Biochemist: The target is an Imm33 domain-containing immunity protein from Burkholderiales.

Target sequence: MTSLTCVATEVITTRQKPVGYAYRTAPATPTDSGWRFLSGSESEKYMNQPTHYITCVLADFALEHPDVVPLLDHPAGSAFERADASEAFEAVPLE

Starting nanobody, numbered sequentially: EVQLVESGGGVVQPGGSLRLSCVASRIPVYGLNIAWYRQTPGNQRDWLATINPRRRKNYADSVKGRFTVSRDNAKNTVYLQMNSLRPEDTALYYCRDPILDYWGQGTLVTVSS

Modelled complex:
Amino acid sequence: MTSLTCVATEVITTRQKPVGYAYRTAPATPTDSGWRFLSGSESEKYMNQPTHYITCVLADFALEHPDVVPLLDHPAGSAFERADASEAFEAVPLE
Amino acid sequence: EVQLVESGGGVVQPGGSLRLSCVASRIPVYGLNIAWYRQTPGNQRDWLATINPRRRKNYADSVKGRFTVSRDNAKNTVYLQMNSLRPEDTALYYCRDPILDYWGQGTLVTVSS
């Protein structure tokens, strides 16, 4: 089984910020799970830079961020957000 | 393969309007962070506007108030509505998502009398 990948912003992977916004889109490649993880505080200019997006192995990412594990079986088109790491994720529309 | 294709360019008089389209294939636009850029010969590409999956929009100062970005999920398309066009808006226009990180052929806008 090929390991699925996800994409997270650099502030999560390198600066260890908690995930604050998660969404799943259609896979861009055969190994892409479609999951995208943001802290929720990234500026628009930060988000425009390709170097700020890190491709991760989804299973490894989930070990580092266990609070996203309950989200991962939701289908493409799902999105979730929370105000801070002490709160549960709430489903939100992906629009 | 996932692709973003620009269209809607053309020739327009100063003060006129055009709407550019960025159509995505094989991936929903609601999951993309779509940015519009333009380029004139001999210059780097200039960022103009972005719409992201959280529906936030941001604009370069040079186009704020004249250009509007929007998204139509049913048509899998992001639009750039360009109003009050000036000769200096003449350029090749591109849309791009930083995760996909490729440049298409663009769509040419010419503003001349």

Structural biologist: All the structures and effects here are model predictions, and none has been tested experimentally.

Biochemist: Does p.Tyr30Asn + p.Pro53Phe in the binder loosen its hold on the target?

Structural biologist: No, the predicted hold is firmer, so this becomes the incumbent, the design to beat. In CDR2, Pro53 meets only the target's Tyr23, whereas phenylalanine also reaches Tyr21 and Leu38, a hydrophobic patch that plausibly suits its ring. In CDR1, Asn30 gives up most of tyrosine's packing on the target's Gly77, Leu94 and Glu95, while binder Asn73 gains a hydrogen bond to the Glu95 backbone. The two mutations share the credit.

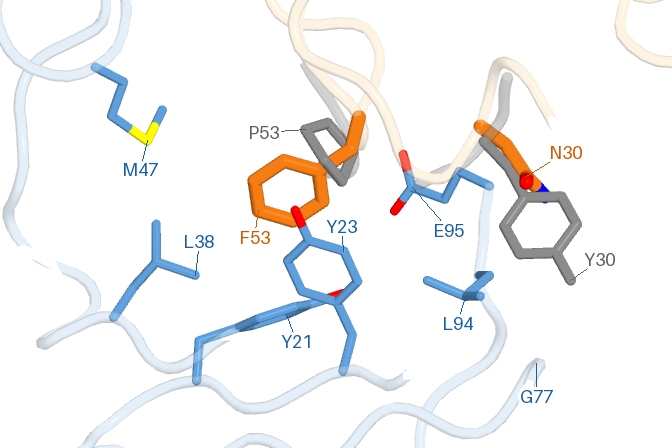
p.Pro53Phe and p.Tyr30Asn near target Tyr21, Tyr23, Leu38 and Glu95, with old side chains gray, new ones orange and target residues blue. In every panel, a dashed line is a polar contact in that particular model; a bond that most other predictions lack is treated as absent in the text.

Biochemist: Does p.Phe53Gly + p.Arg96Val + p.Ile99Leu make the binder less effective?

Structural biologist: Yes, far less effective in the model. Glycine abandons the hydrophobic patch, and the binder's Gly31 loses its backbone hydrogen bond to target Tyr23. In CDR3, Val96 has no steady contact, while Leu99 keeps the target's Val7 and Tyr53 and adds Arg36. I suspect the missing ring most.

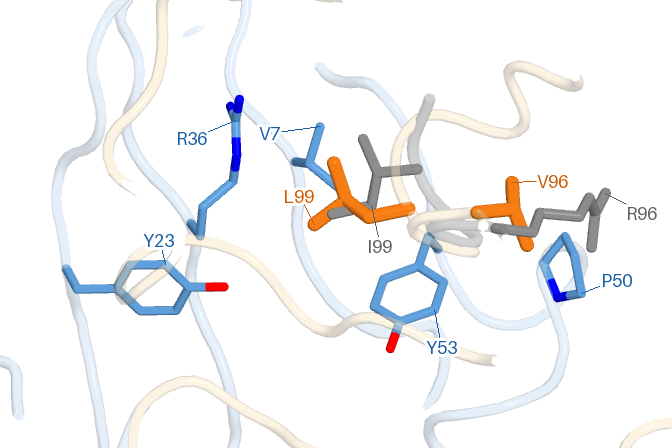
p.Ile99Leu and p.Arg96Val with target Val7, Arg36, Pro50 and Tyr53.

Biochemist: Tell me whether p.Thr50Ser + p.Ile99Val gains or loses affinity.

Structural biologist: It loses a great deal of predicted affinity. Ser50, like threonine, only grazes the target's Asn48, and Val99 still meets Val7 and Tyr53. However, the binder's Gly31 and Asn33 lose hydrogen bonds to target Tyr23 and Tyr53, respectively. Perhaps the shorter valine changes how the loops sit.

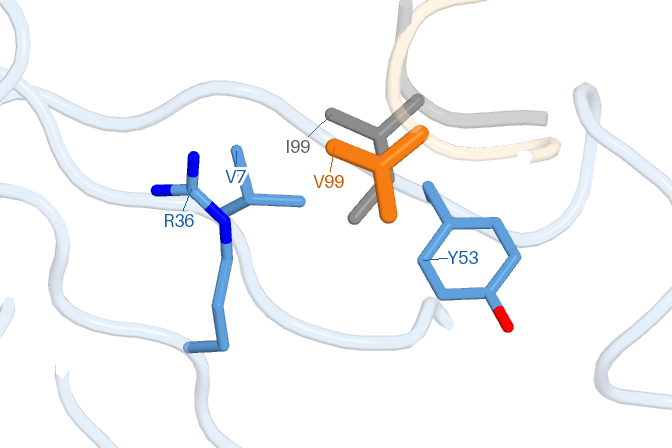
p.Ile99Val with target Val7, Arg36 and Tyr53.

Biochemist: I'm considering ordering p.Asn52Phe + p.Arg96Lys. Does it bind better or worse than the incumbent?

Structural biologist: Worse; predicted binding drops. Asn52 in CDR2 hydrogen-bonds to the target's Glu44. Phenylalanine rests against Glu44 and Met47 but cannot supply that bond, probably a poor trade beside a carboxylate. Lys96 also loses arginine's faint contact with target Pro50.

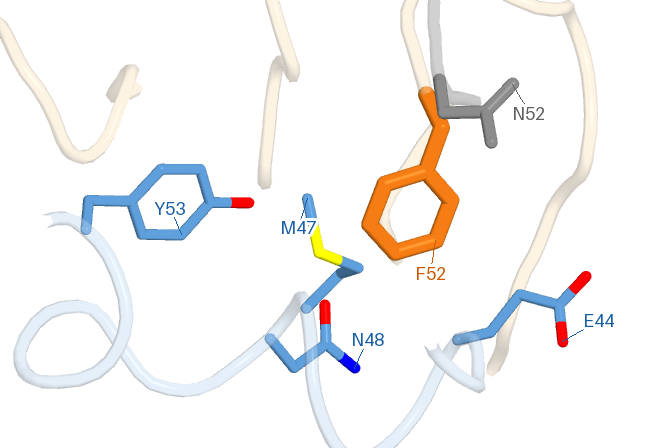
p.Asn52Phe with target Glu44 and Met47.

Biochemist: Does p.Arg56Phe + p.Arg96Gln weaken the hold?

Structural biologist: Yes, the modelled hold is weaker. Both arginine and phenylalanine at 56 lie against the target's Glu44, and Gln96 remains marginal. Binder Pro98 loses contact with target Tyr53. Removing a positive charge beside a glutamate may cost something, but the contacts leave the cause uncertain.

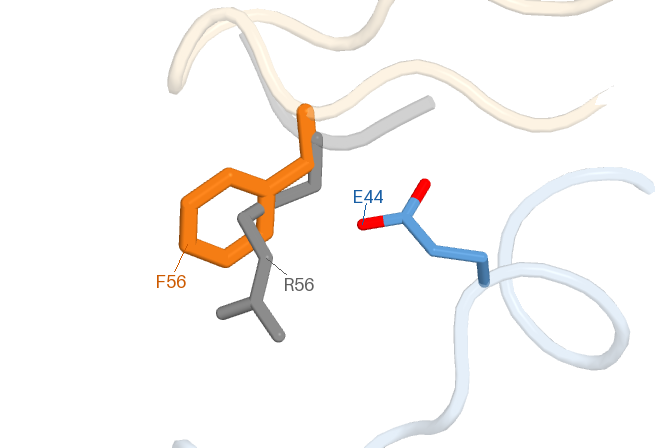
p.Arg56Phe beside target Glu44.

Biochemist: Is the binder less effective with p.Ala35Gln + p.Phe53Met + p.Pro98Phe?

Structural biologist: Yes, it is predicted to be much less effective. Met53 keeps the target's Tyr21 and Tyr23 but misses Leu38, and Gln35 merely brushes Asn48. Phe98 adds target Met47, yet binder Gly31, Asn33 and Asn52 lose their existing hydrogen bonds. A new one from Asn33 to target Tyr23 seems too little compensation.

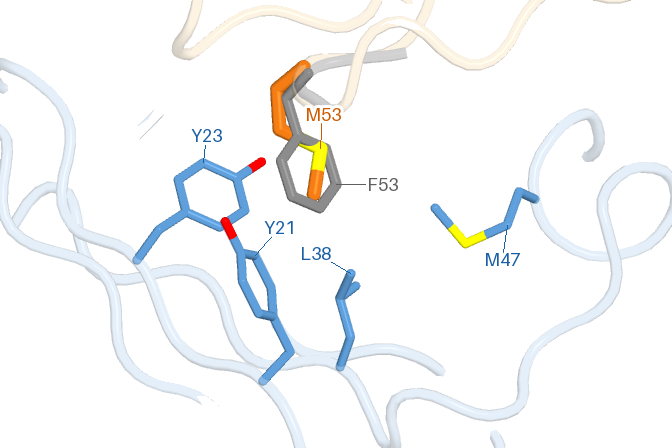
p.Phe53Met with target Tyr21, Tyr23 and Leu38.

Biochemist: Does p.Thr50Gly + p.Arg54Lys + p.Arg96Pro gain or lose affinity?

Structural biologist: It loses heavily in the prediction. Lys54 preserves arginine's salt bridge to the target's Glu81 and its packing on Tyr21. Gly50 and Pro96 give up only faint contacts, though binder Gly31 again loses its bond. Glycine loosens a backbone and proline constrains it, so altered loop support is one possibility.

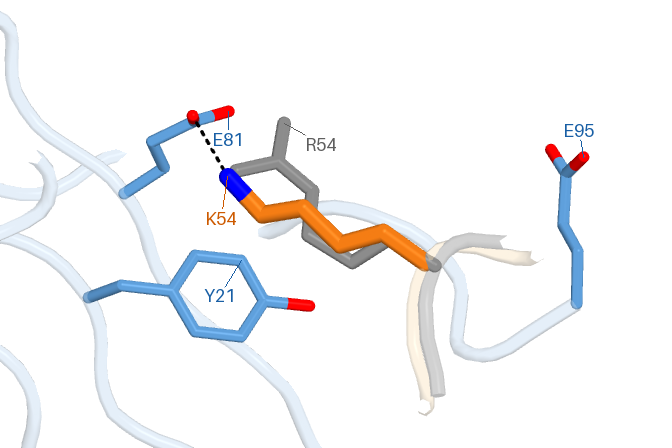
p.Arg54Lys with target Tyr21 and Glu81.

Biochemist: Would p.Ala35Asn + p.Arg56Lys bind better or worse than the incumbent?

Structural biologist: Better; predicted binding improves, and both mutations carry forward. Ala35, at the end of CDR1, makes no steady contact, but asparagine hydrogen-bonds to the target's Asn48. Its amide apparently fits where the longer glutamine only brushed. Lys56 stays positive but leaves target Glu44, while binder Arg96 and Asp101 settle against target Pro50. The new bond is a likely contributor, though it is not isolated.

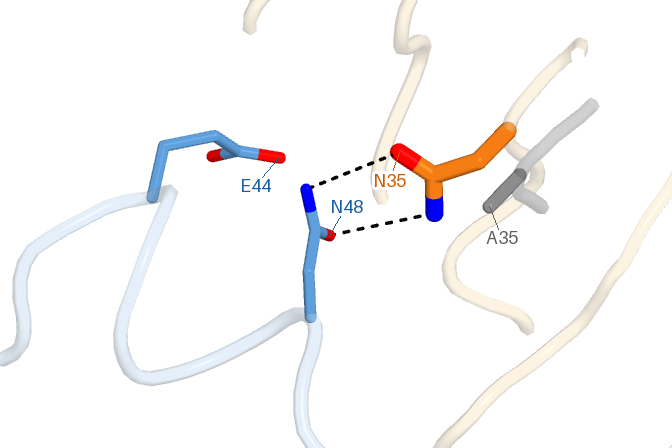
p.Ala35Asn with target Glu44 and Asn48.

Biochemist: Does p.Asn33Ile + p.Thr50Ser + p.Asn58Thr reduce the hold?

Structural biologist: No, the computed hold is firmer, making this the incumbent. Asn33 has only glancing contacts by now, whereas isoleucine packs against the target's Met47, a natural hydrophobic pairing. Thr58 rests on target Glu44, which Asn58 only skimmed, and Ser50 stays peripheral. Since serine is acceptable here, valine at 99 looks the likelier problem in their earlier pairing.

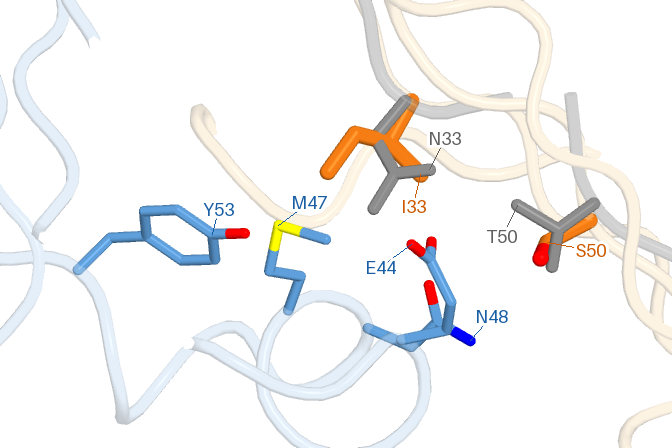
p.Asn33Ile and p.Thr50Ser with target Glu44, Met47 and Asn48.

Biochemist: Does p.Pro28Arg + p.Asn30Tyr + p.Pro98Val make binding less effective?

Structural biologist: No, it is about equally effective in the model, so the incumbent stays. Arg28 keeps proline's contact with the target's Ala26, and Tyr30 trades Glu95 for Thr25, Gly77 and Leu94. Val98 retains the target's Asn48, Pro50 and Tyr53 and adds Gln49. Binder Ser50 replaces Asn35 as the hydrogen-bond partner of Asn48, so the exchanges may cancel.

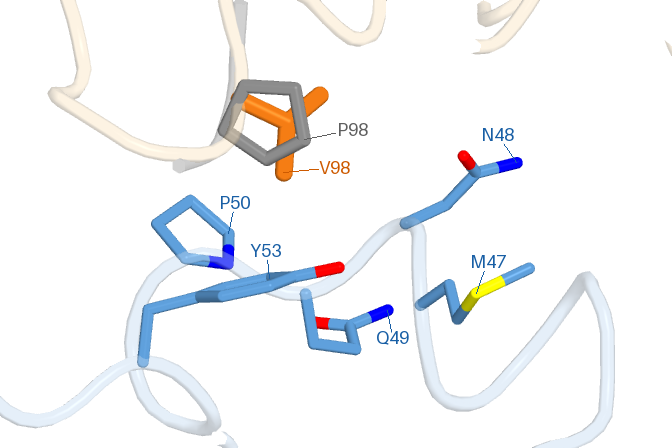
p.Pro98Val with target Asn48, Gln49, Pro50 and Tyr53.

Biochemist: Tell me how p.Pro28Thr + p.Ile99Val affects affinity.

Structural biologist: Predicted affinity falls sharply. Thr28 loses the target's Ala26. Val99 still touches Val7 and Tyr53, but the bond from binder Gly31 to target Tyr23 disappears, as in the other valine-99 variant. That repetition suggests isoleucine's extra carbon matters, although neither step changes it alone.

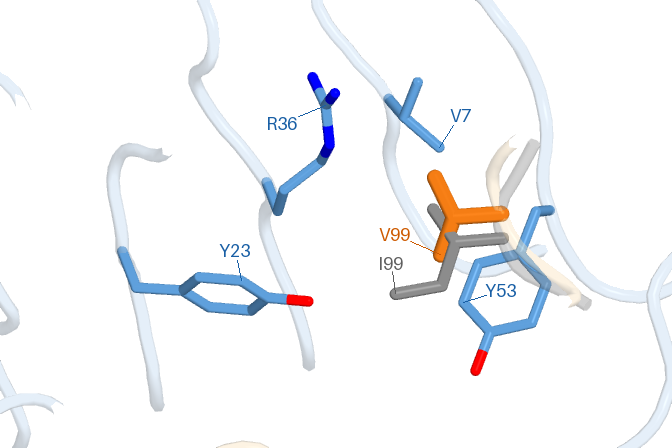
p.Ile99Val with target Val7, Tyr23 and Tyr53.

Biochemist: If I order p.Asn35Glu + p.Phe53Ser + p.Tyr102Lys, should I expect better or worse binding?

Structural biologist: Far worse predicted binding, with no reliable placement on the target, so I cannot describe new contacts. Serine removes the ring from the hydrophobic patch, and glutamate puts a charge where Asn35 bonds to target Asn48. Either could hurt. Tyr102 hardly meets the target to begin with.

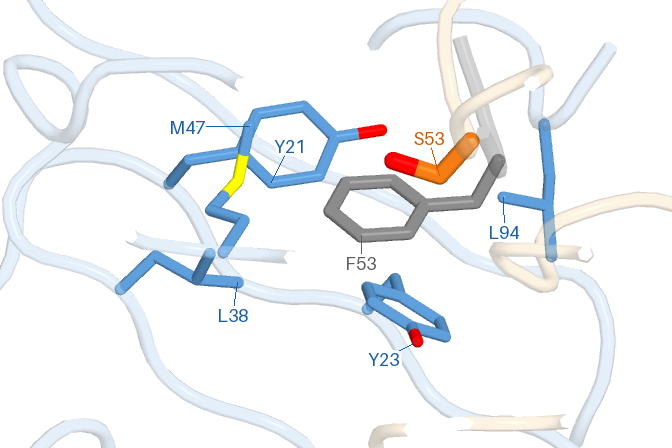
p.Phe53Ser laid onto the incumbent's pose, with target Tyr21, Tyr23 and Leu38.

Biochemist: Does p.Arg26Lys + p.Phe53Tyr + p.Arg54Ser loosen the hold?

Structural biologist: Yes, the predicted hold is much looser. Tyrosine at binder position 53 keeps phenylalanine's contacts and adds target Met47, and position 26 is marginal either way. Ser54, however, loses both the salt bridge to target Glu81 and the packing on Tyr21. That is my leading suspect, though binder Gly31 and Ile33 also lose contacts.

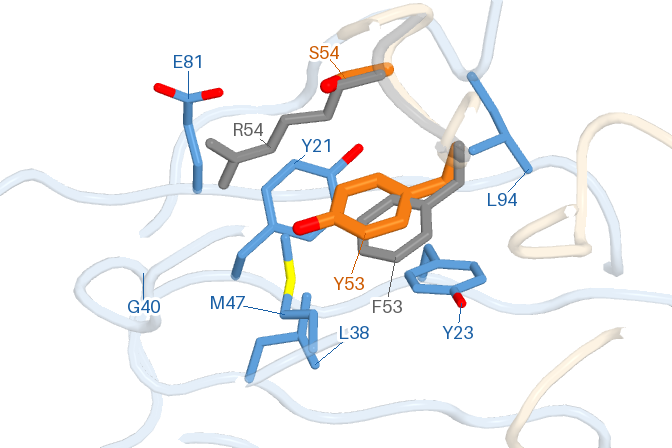
p.Phe53Tyr and p.Arg54Ser with target Tyr21, Tyr23, Leu38 and Glu81.

Biochemist: Is p.Asn30Glu + p.Ser50Ala a less effective binder?

Structural biologist: Yes, far less effective by prediction. Asn30 rests against the target's Glu95, while glutamate hardly touches it, perhaps because like charges repel. Ala50 still grazes target Asn48 but has no hydroxyl. Binder Asn35 loses its bond to Asn48, and Arg96 and Asp101 lose target Pro50.

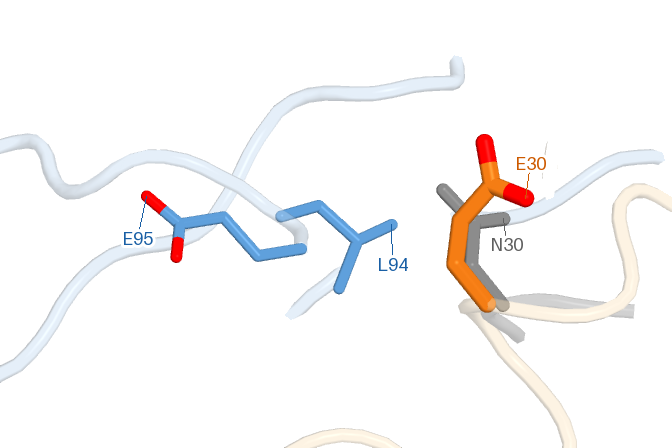
p.Asn30Glu with target Leu94 and Glu95.

Biochemist: Does p.Arg26Trp + p.Asn30Ile gain or lose affinity?

Structural biologist: It loses predicted affinity. Trp26 finds no steady partner, giving up arginine's slight touch on target Ala26. Ile30 adds the target's Leu94 to Glu95, but binder Asn73 loses its bond to the Glu95 backbone. The extra nonpolar contact may not repay that loss.

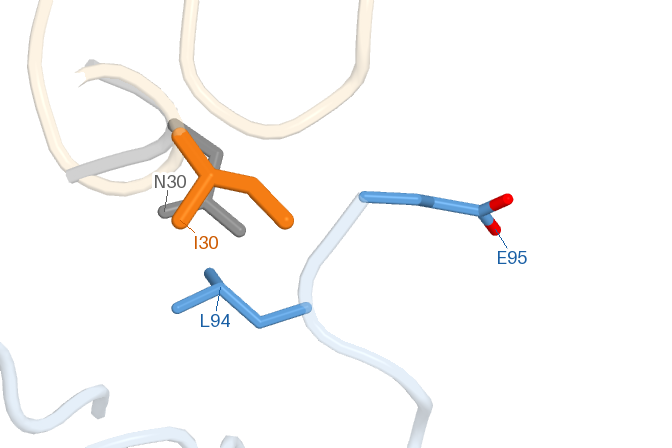
p.Asn30Ile with target Leu94 and Glu95.

Biochemist: Would p.Ile33Trp + p.Leu100Arg bind better or worse than the incumbent?

Structural biologist: Much worse in the model, which finds no dependable bound arrangement. Tryptophan may be too bulky where Ile33 meets the target's Met47. Arg100 could also bring positive charge near target Arg36, which leucine skims. Both explanations are conjecture.

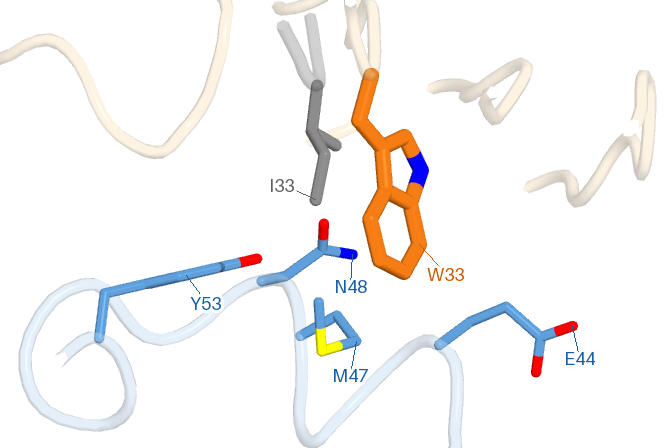
p.Ile33Trp with target Glu44, Met47, Asn48 and Tyr53.

Biochemist: Does p.Arg55Trp + p.Arg96Trp reduce the hold?

Structural biologist: Yes, the computed hold is reduced. Trp55 keeps arginine's packing and hydrogen bond at the target's Glu95, and Trp96 adds Asn48 to Pro50, while binder Asn35 stops packing on Asn48. These small changes do not readily explain the drop. Losing two positive charges against an acidic target might contribute.

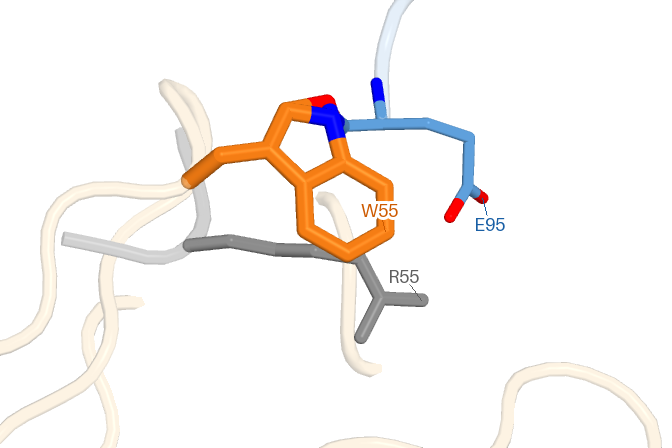
p.Arg55Trp beside target Glu95.

Biochemist: Does p.Asn52Arg + p.Arg54Tyr make the binder less effective?

Structural biologist: Yes, much less effective, the model predicts. Arg52 turns the hydrogen bond with target Glu44 into a salt bridge, and Tyr54 bonds to the target's Tyr21 and the backbones of Pro93 and Glu95. But the Glu81 salt bridge goes, as do the hydrogen bonds of binder Gly31 and Arg55 and the packing of Ile33. The new contacts seem to displace more valuable ones.

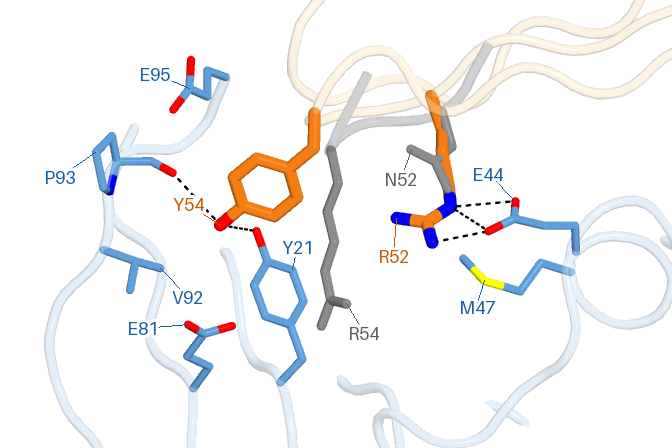
p.Arg54Tyr and p.Asn52Arg with target Tyr21, Glu44, Glu81, Pro93 and Glu95.

Biochemist: Tell me whether p.Arg55Gly + p.Pro98Val gains or loses affinity.

Structural biologist: Neither; predicted affinity is about unchanged, and the incumbent stays. Gly55 surrenders arginine's hydrogen bond and most of its contact with target Glu95. Val98 again adds target Gln49, with binder Ser50 taking over the Asn48 bond from Asn35. Either Arg55 is dispensable or valine offsets its loss.

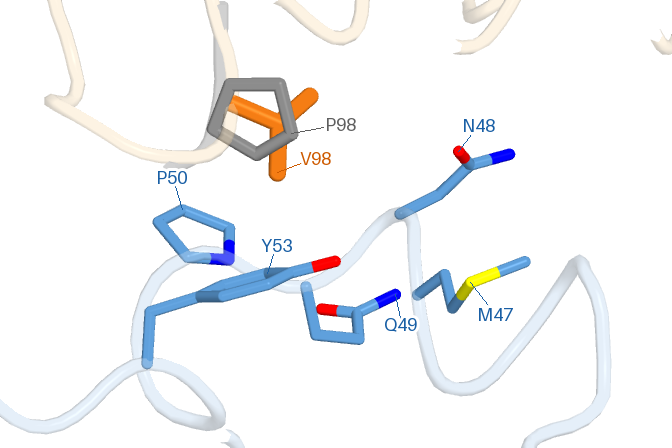
p.Pro98Val with target Asn48, Gln49, Pro50 and Tyr53.

Biochemist: Which design is best overall?

Structural biologist: The one carrying p.Tyr30Asn + p.Asn33Ile + p.Ala35Asn + p.Thr50Ser + p.Pro53Phe + p.Arg56Lys + p.Asn58Thr. It is predicted to bind far better than the start, with a confidently modelled interface.

Its sequence is: EVQLVESGGGVVQPGGSLRLSCVASRIPVNGLIINWYRQTPGNQRDWLASINFRRKKTYADSVKGRFTVSRDNAKNTVYLQMNSLRPEDTALYYCRDPILDYWGQGTLVTVSS

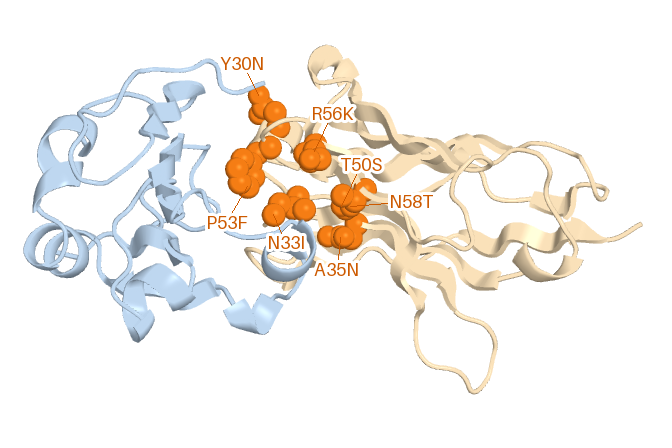
The final complex, target pale blue and binder pale orange, with side chains that differ from the start as orange spheres.

Biochemist: What does this target want from a binder?

Structural biologist: With the caveat that mutations always come in combination, the predictions favor three hydrophobic anchors: binder Phe53 on the target's Tyr21, Tyr23 and Leu38, Ile33 on Met47, and Ile99 on Val7 and Tyr53. Around them they favor Arg54 paired with target Glu81, a small amide at 52 for Glu44, and Asn35 or Ser50 bonding to Asn48. Binder Arg71 and Asn73 hold the target's Glu95 backbone, and proline or valine at 98 covers Pro50.

The predictions argue against small residues at 53, valine at 99, tryptophan at 33, glutamate at 30 and uncharged replacements at 54. Arg96 is worth keeping, since every variant replacing it fares worse. So is the backbone bond from binder Gly31 to target Tyr23: each modelled complex that loses it is predicted to bind far worse, whatever new contacts it gains.